# Tuning a helical minibinder against GrpE

The target was bacterial GrpE, the nucleotide exchange factor of the chaperone DnaK. Every structure here was computed, and each verdict on binding is a prediction drawn from a modelled interface, with nothing measured.

Target sequence: MKKDKIKNKEIVAELKGQLARALADYDNLRKRTEEERQALYKYSSQRIIARFLPLFDMFEAAQNHINDSGLAIAIKECRDLLKEEGVNEIQAGEGEQFDENTQDVVEVVEGGQKGKIKEVVLKGYKYSDGYIIRHAKVKVYGGLTEKQKDENIKKEEKNNG

Starting design: MSSEEEEKKEEKEAIFRAMFRRMFRFFSSLVDEIDDDGGDDESFGLIRRMFKLIRRSENNPDVELSAAELVKLLVELMRELLRFLRR

Co-folded model of the target and the binder:
């Protein structure tokens, strides 16, 4: 009787252990499957959005020139579309510190405070989770000596972005 | 109309033409991709009808779309396509 009761406790403990492992395995599979599905969706949407961004750049450039009220409303709808898709503009502005993780340098300008942004040439965009769709393109200050100027010319010849 | 006003009108028309050409190429590319996938769903039907409106504007000078109307049409097409990809 005592021996049977102890054996039953051991069997129940083993079954609980097997169940816990099975539940953990199932949960890991579910998480992995969902992550793969989200990645496939993101890549499809990312491709369409990446192709849209140059068109949106052209819309914004045109609006800056013609300043049409109807186009302004339509451009806001474009921004709302990007926001709905979790796409955010990369933070880059004149006087801010250059951030190599989200920005590309297209030109180093003599003078100024080294490493500060002089001008944003092209807006960058990223998903809310940090995946970068397109880096911002910026001009940065070099604050150069003659030697550093030569180094940046050499660097620019190697650096294609 | 003064010479300055005529220059501004010609410039705006050139900008609108460039936007229209770029919109047309973008839509044509999207429609080609959708047709390759064999989409007969109702959502694809809307995308095709919107593209036909744009094509009619290109082929018929009596039908004009403003820049704002073109961009709004693009936004609607993008929303429908992105909604389709979620399914």
């Amino acid at each position: 009787m005592k021996k049977d009761k102890i054996k039953n406790k051991e069997i129940v403990a083993e079954l609980k252990g097997q169940l816990a492992r099975a539940l953990a395995d199932y949960d890991n599979l579910r998480k992995r499957t969902e992550e793969e599905r989200q990645a496939l969706y993101k890549y499809s949407s990312q491709r369409i959005i990446a192709r849209f961004l140059p068109l949106f750049d052209m819309f914004e450039a045109a609006q800056n020139h013609i300043n049409d009220s109807g186009l302004a409303i339509a451009i806001k709808e474009c921004r709302d579309l990007l926001k709905e898709e979790g796409v955010n503009e990369i933070q880059a502005g004149e006087g801010e510190q250059f951030d190599e993780n989200t920005q590309d340098v297209v030109e180093v300008v003599e003078g100024g405070q080294k490493g500060k942004i002089k001008e944003v040439v092209l807006k960058g965009y990223k998903y809310s989770d940090g995946y970068i769709i397109r880096h911002a393109k910026v001009k940065v200050y070099g604050g150069l000596t003659e030697k550093q100027k030569d180094e940046n010319i050499k660097k620019e010849e190697k650096n294609n972005g | 109309m003064s010479s300055e006003e005529e220059e501004k009108k010609e410039e705006k028309e050139a900008i609108f033409r460039a936007m229209f050409r770029r919109m047309f190429r973008f839509f044509s590319s999207l429609v080609d991709e959708i047709d390759d996938d064999g989409g007969d769903d109702e959502s694809f039907g809307l995308i095709r009808r919107m593209f036909k409106l744009i094509r009619r504007s290109e082929n018929n000078p009596d039908v004009e779309l403003s820049a704002a109307e073109l961009v709004k049409l693009l936004v609607e097409l993008m929303r429908e396509l992105l909604r389709f990809l979620r399914r």

The 87-residue binder lay with helices 1 and 3 against a mostly helical stretch of GrpE. Its M19, M23, F26, L74 and M78 covered a hydrophobic strip including target I48, F52, L55 and F59. At one end, binder E11, K12, I15 and F16 met target H65 and I66. Toward the other, binder E33 paired with target R47 and R51, and binder L85 rested on target Y41. Below, residues belong to the binder unless marked as the target's.

## 1. L74D and M78N

The L74D, M78N mutant came out far behind the start in the prediction. L74 had sat against target F52, L55 and F59, and M78 against target I48, F52 and L81. The mutant could not be placed reliably, probably because a charge and an amide are costly to bury among nonpolar side chains. The start remained the working design.

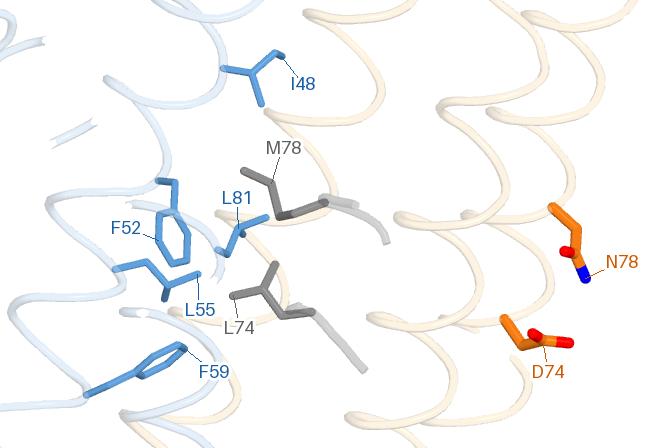
L74D and M78N laid onto the earlier pose, with old side chains in gray, new ones in orange, and target I48, F52, L55, F59 and L81 in blue. These views use one predicted model apiece and draw its polar contacts as dashes; the text follows the consensus of the predictions, so the two can differ.

## 2. E11Q and K12A

E11Q with K12A was predicted to be harmless, and was not adopted. Q11 gave up a hydrogen bond to target H65, while A12 touched that histidine instead of target I66. The exact contacts at this edge seemed to matter little.

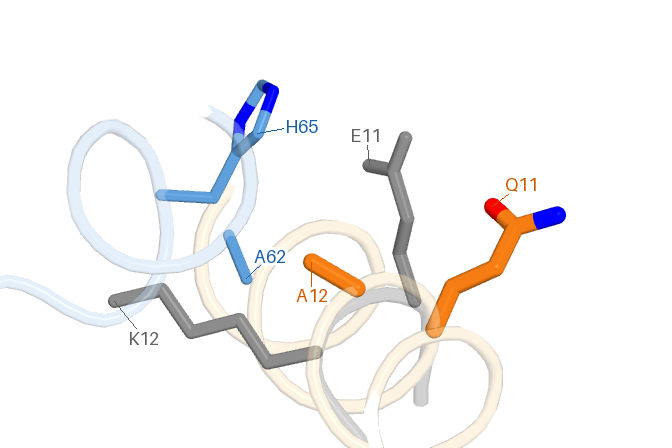
E11Q and K12A near target A62 and H65, with the old binder laid onto the new pose.

## 3. L30V and A68Q

With L30V and A68Q the modelled interaction got stronger, and this mutant became the working design. L30 had only grazed target I48 and R51, whereas V30 settled against that isoleucine. Q68 lay on target G70, as alanine had. A better fit of the shorter valine was plausible, but neither mutation was tested alone.

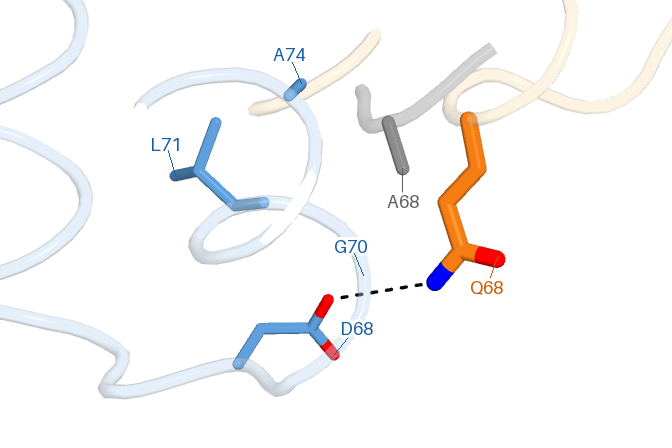
A68Q beside target D68, G70, L71 and A74.

## 4. M19R and L85E

M19R and L85E made the design far less likely to bind, by the model, and were discarded. M19 had nestled among target M58, F59 and L71, and L85 against target Y41, S44 and S45. No dependable pose emerged. Both mutations put charge where a nonpolar side chain had fitted, so either could have been responsible.

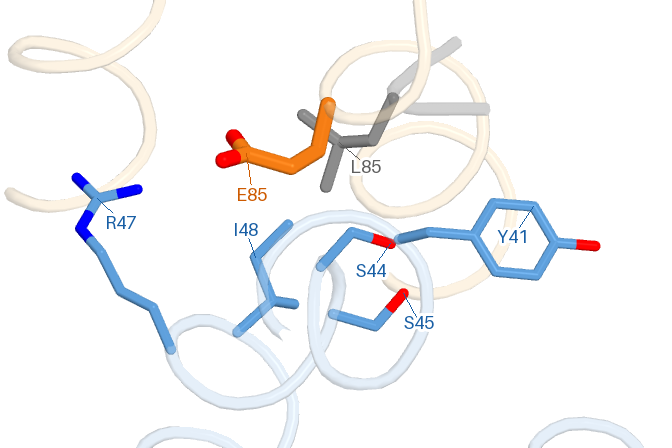
L85E with target Y41, S44, S45, R47 and I48.

## 5. F26R and L82Y

The pair F26R and L82Y was predicted to be very harmful and was dropped. F26 had covered target R51, F52 and L55, while L82 met target S45 and E85. The mutant's placement was uncertain, but arginine may have been repelled by target R51, and tyrosine may have been too bulky or polar.

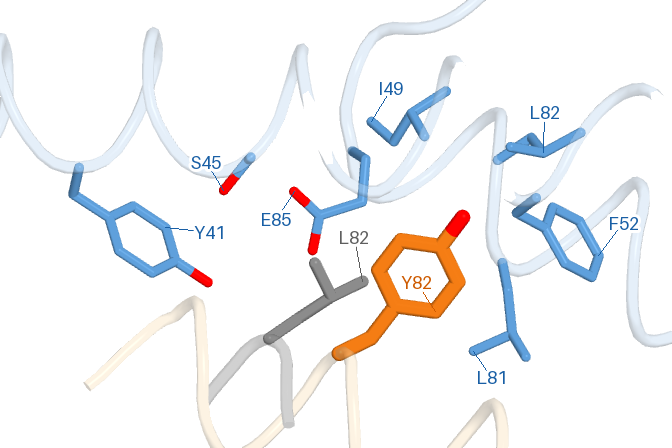
L82Y among target residues including S45, I49, L81 and E85.

## 6. K12R and V75I

K12R with V75I came out ahead in the prediction, and both were carried forward. R12 kept the salt bridge that lysine had made to target D68, and leaned on that residue in place of target I66. I75 touched target A74 and C78, where valine had touched target E77 and C78. Its extra carbon may have filled space better, although the pose also shifted, obscuring the cause.

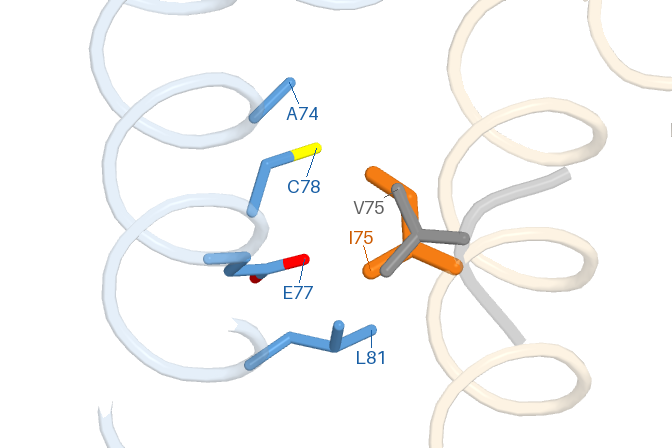
V75I facing target A74, E77, C78 and L81.

## 7. D37F, K72V and E76R

Together, D37F, K72V and E76R were predicted to be helpful, and they entered the working design. Neither D37 nor K72 had held a consistent contact in the preceding model; now F37 reached target Y41 and V72 met target A74. E76 had sat near the like charge of target E77, with which R76 formed a salt bridge. Each mutation suited its neighbor chemically, but their shares could not be separated.

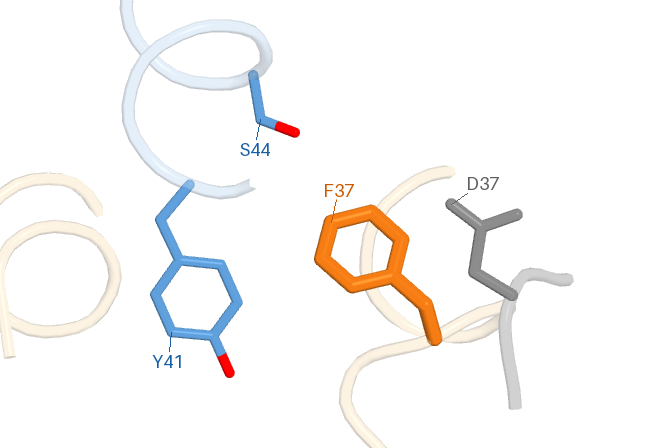
D37F beside target Y41 and S44.

## 8. R22M, L82Q and R86V

The modelled interaction got much weaker with R22M, L82Q and R86V, so none was kept. M22 preserved the contact with target M58. L82 had been surrounded by target S45, I48, I49, L81 and E85, but glutamine only brushed the last two. V86 lost salt bridges to target E84 and E85. The end of helix 3 thus gave up both packing and charge pairing, a likely source of the decline.

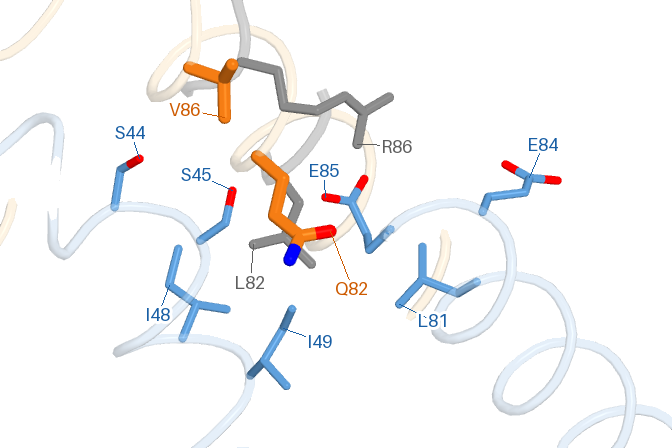
L82Q and R86V near target S45, I48, I49, L81, E84 and E85.

## 9. V30E and L82N

V30E plus L82N fell behind in the prediction and was set aside. E30 stayed on target I48 and added salt bridges to target R47 and R51. Of leucine's partners, however, N82 retained only target E85. The new charge pairs apparently did not make up for the lost hydrophobic contact.

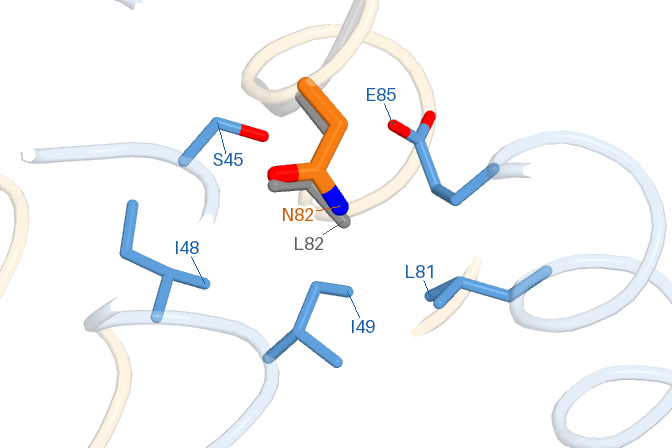
L82N with target S45, I48, I49, L81 and E85.

## 10. I15V and R22E

I15V and R22E left predicted binding about level, and the working design stood. V15 still reached target I66, while E22 largely withdrew from target M58. Tolerance of a charge reversal suggested that R22 was not essential.

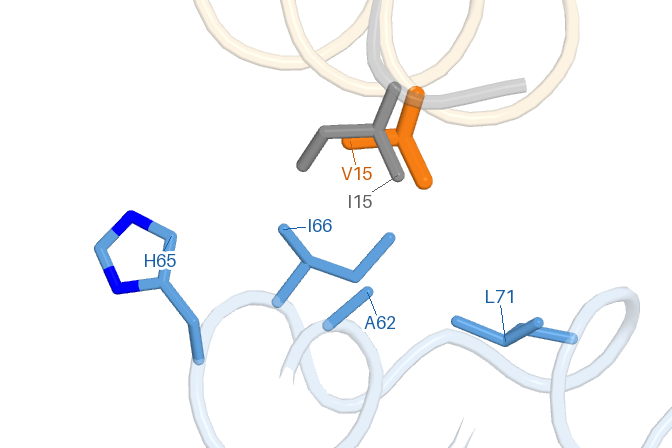
I15V near target A62, H65, I66 and L71.

## 11. F16G, I75T and R79A

The F16G, I75T, R79A mutant was less likely to bind, by the model, and was not retained. Glycine removed the ring that had lain over target G70 and L71. T75 stayed on target E77 and C78 but traded target A74 for L81. A79 still touched target L81, without arginine's salt bridges to target E77 and E84. Lost packing, lost charge pairs or glycine's weak helix preference could each have contributed.

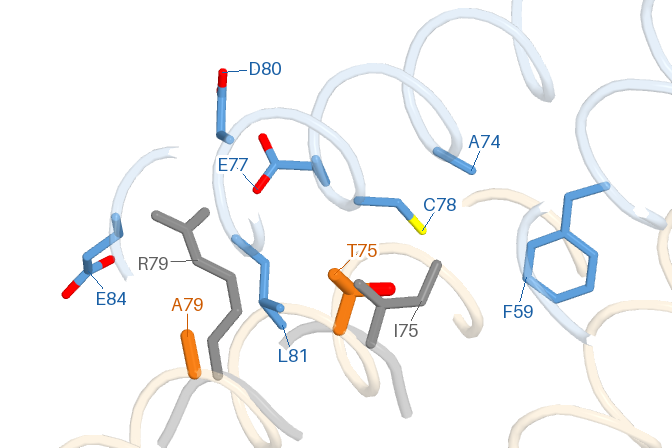
I75T and R79A facing target A74, E77, C78, L81 and E84.

## 12. M19L, V71T and R83D

M19L, V71T and R83D were harmless in the prediction but were not taken up. L19 kept target F59 and exchanged target L71 for M58, preserving a nonpolar patch. T71 met target F59, where valine had only skimmed target A74. D83 lost the salt bridge to target E84, which appeared dispensable in this combination.

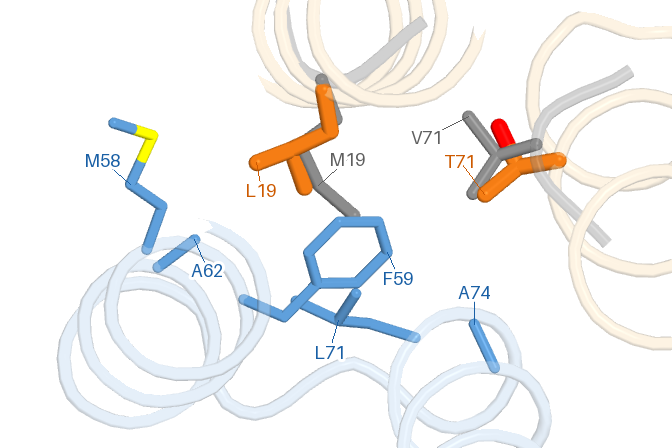
M19L and V71T among target M58, F59, A62, L71 and A74.

## 13. R79M and R87Y

R79M with R87Y came out far behind in the prediction and was rejected. M79 lay against target E77 and L81 but could not replace the salt bridges to target E77 and E84. R87 had lacked a stable partner, and Y87 scarcely reached target Q38. F37, Q68 and V72 also lost contacts. Alongside mutant 11, this pointed to a role for the charge of R79, without isolating it.

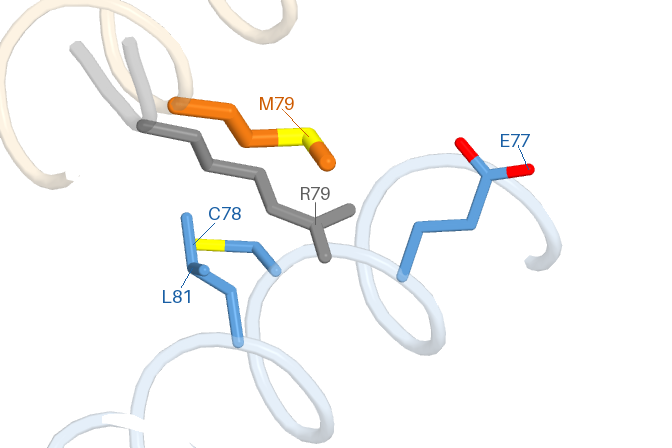
R79M near target E77, C78 and L81, with the old binder laid onto the new pose.

## 14. M23F and L85E

M23F and L85E weakened the modelled interaction and were left out. F23 extended methionine's contact with target F52 to target L55 and F59. E85 hydrogen-bonded to target S44 but lost leucine's packing, and F37 came off target Y41. Uncovering that tyrosine may have outweighed any benefit from F23.

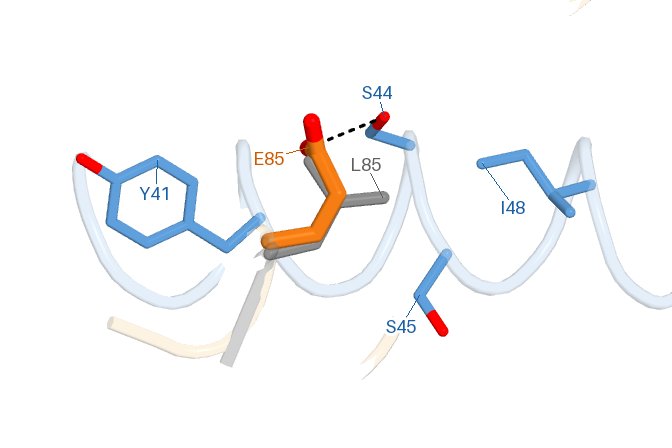
L85E beside target Y41, S44, S45 and I48.

## 15. I15M, F37W and R86S

With I15M, F37W and R86S, the mutant was about as likely to bind, by the model, as the working design, which stayed in place. M15 held on to target I66, and W37 spread from target Y41 onto target L40 and S44. S86 lost the salt bridges to target E84 and E85. Either they mattered little or the larger ring compensated.

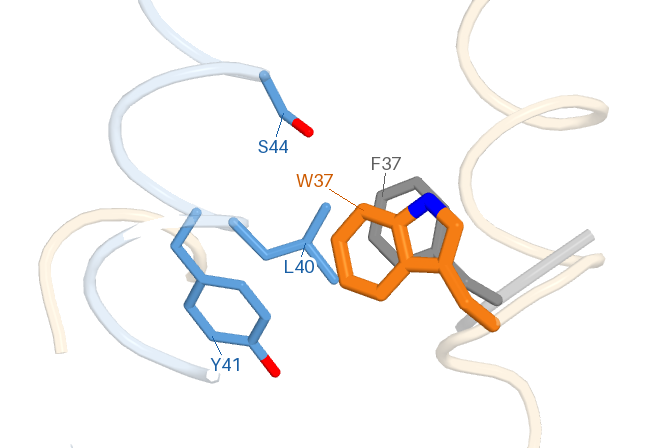
F37W with target L40, Y41 and S44.

## 16. R12N, L82M and R86F

R12N, L82M and R86F were predicted to be neutral overall and were not adopted. In a shifted pose, N12 touched target I66 instead of pairing with target D68. M82 had a narrower footprint than leucine, on target F52 and L81. F86 exchanged salt bridges for contact with target I49, L82, E85 and V87. New nonpolar contact may have balanced the losses.

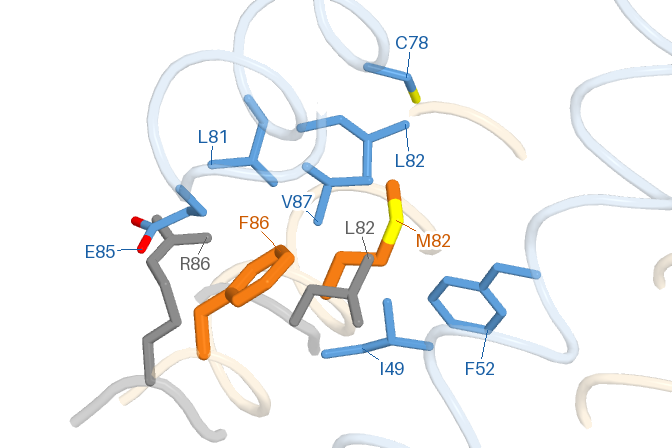
L82M and R86F near target I49, F52, L81, L82, E85 and V87, with the old binder laid onto the new pose.

## The final design

The best design was mutant 7, carrying K12R, L30V, D37F, A68Q, K72V, V75I and E76R. It came out far ahead of the start in the prediction, with a confidently modelled interface.

Final sequence: MSSEEEEKKEEREAIFRAMFRRMFRFFSSVVDEIDDFGGDDESFGLIRRMFKLIRRSENNPDVELSAQELVVLLIRLMRELLRFLRR

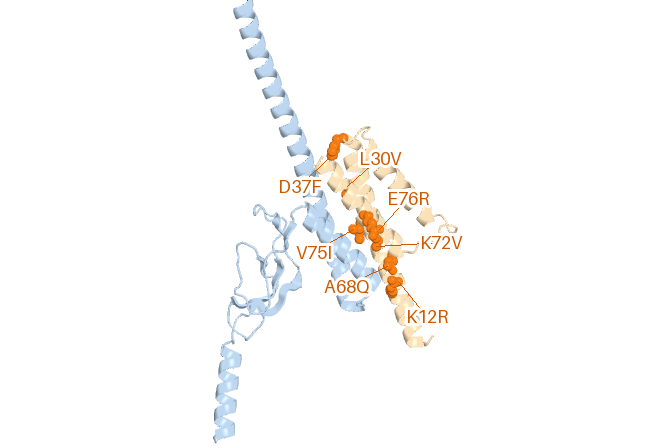
The whole final complex, with the target in pale blue, the binder in pale orange and side chains that differ from the start as orange spheres.

## What GrpE wants from a binder

Because mutations always came in groups, preferences at single positions remain inferences. The predictions favored nonpolar side chains at binder positions 19, 26, 74 and 78, facing the strip from target I48 to F59. They also favored leucine at 85, near target Y41, and leucine at 82, where methionine was tolerated alongside F86.

Around this core, the predictions favored an aromatic ring at 37, aliphatic side chains at 30, 72 and 75, and arginines at 76 and 79 opposite the acidic patch of target E77 and E84. Positions 11, 12, 15, 22, 83 and 86 each accepted substitution in at least one combination.

The changes to avoid, by the model, were charged or polar side chains in the core, tyrosine or an amide at 82, glutamate at 85, and removal of R79. Added salt bridges at position 30 did not rescue a mutant that had lost hydrophobic packing at 82.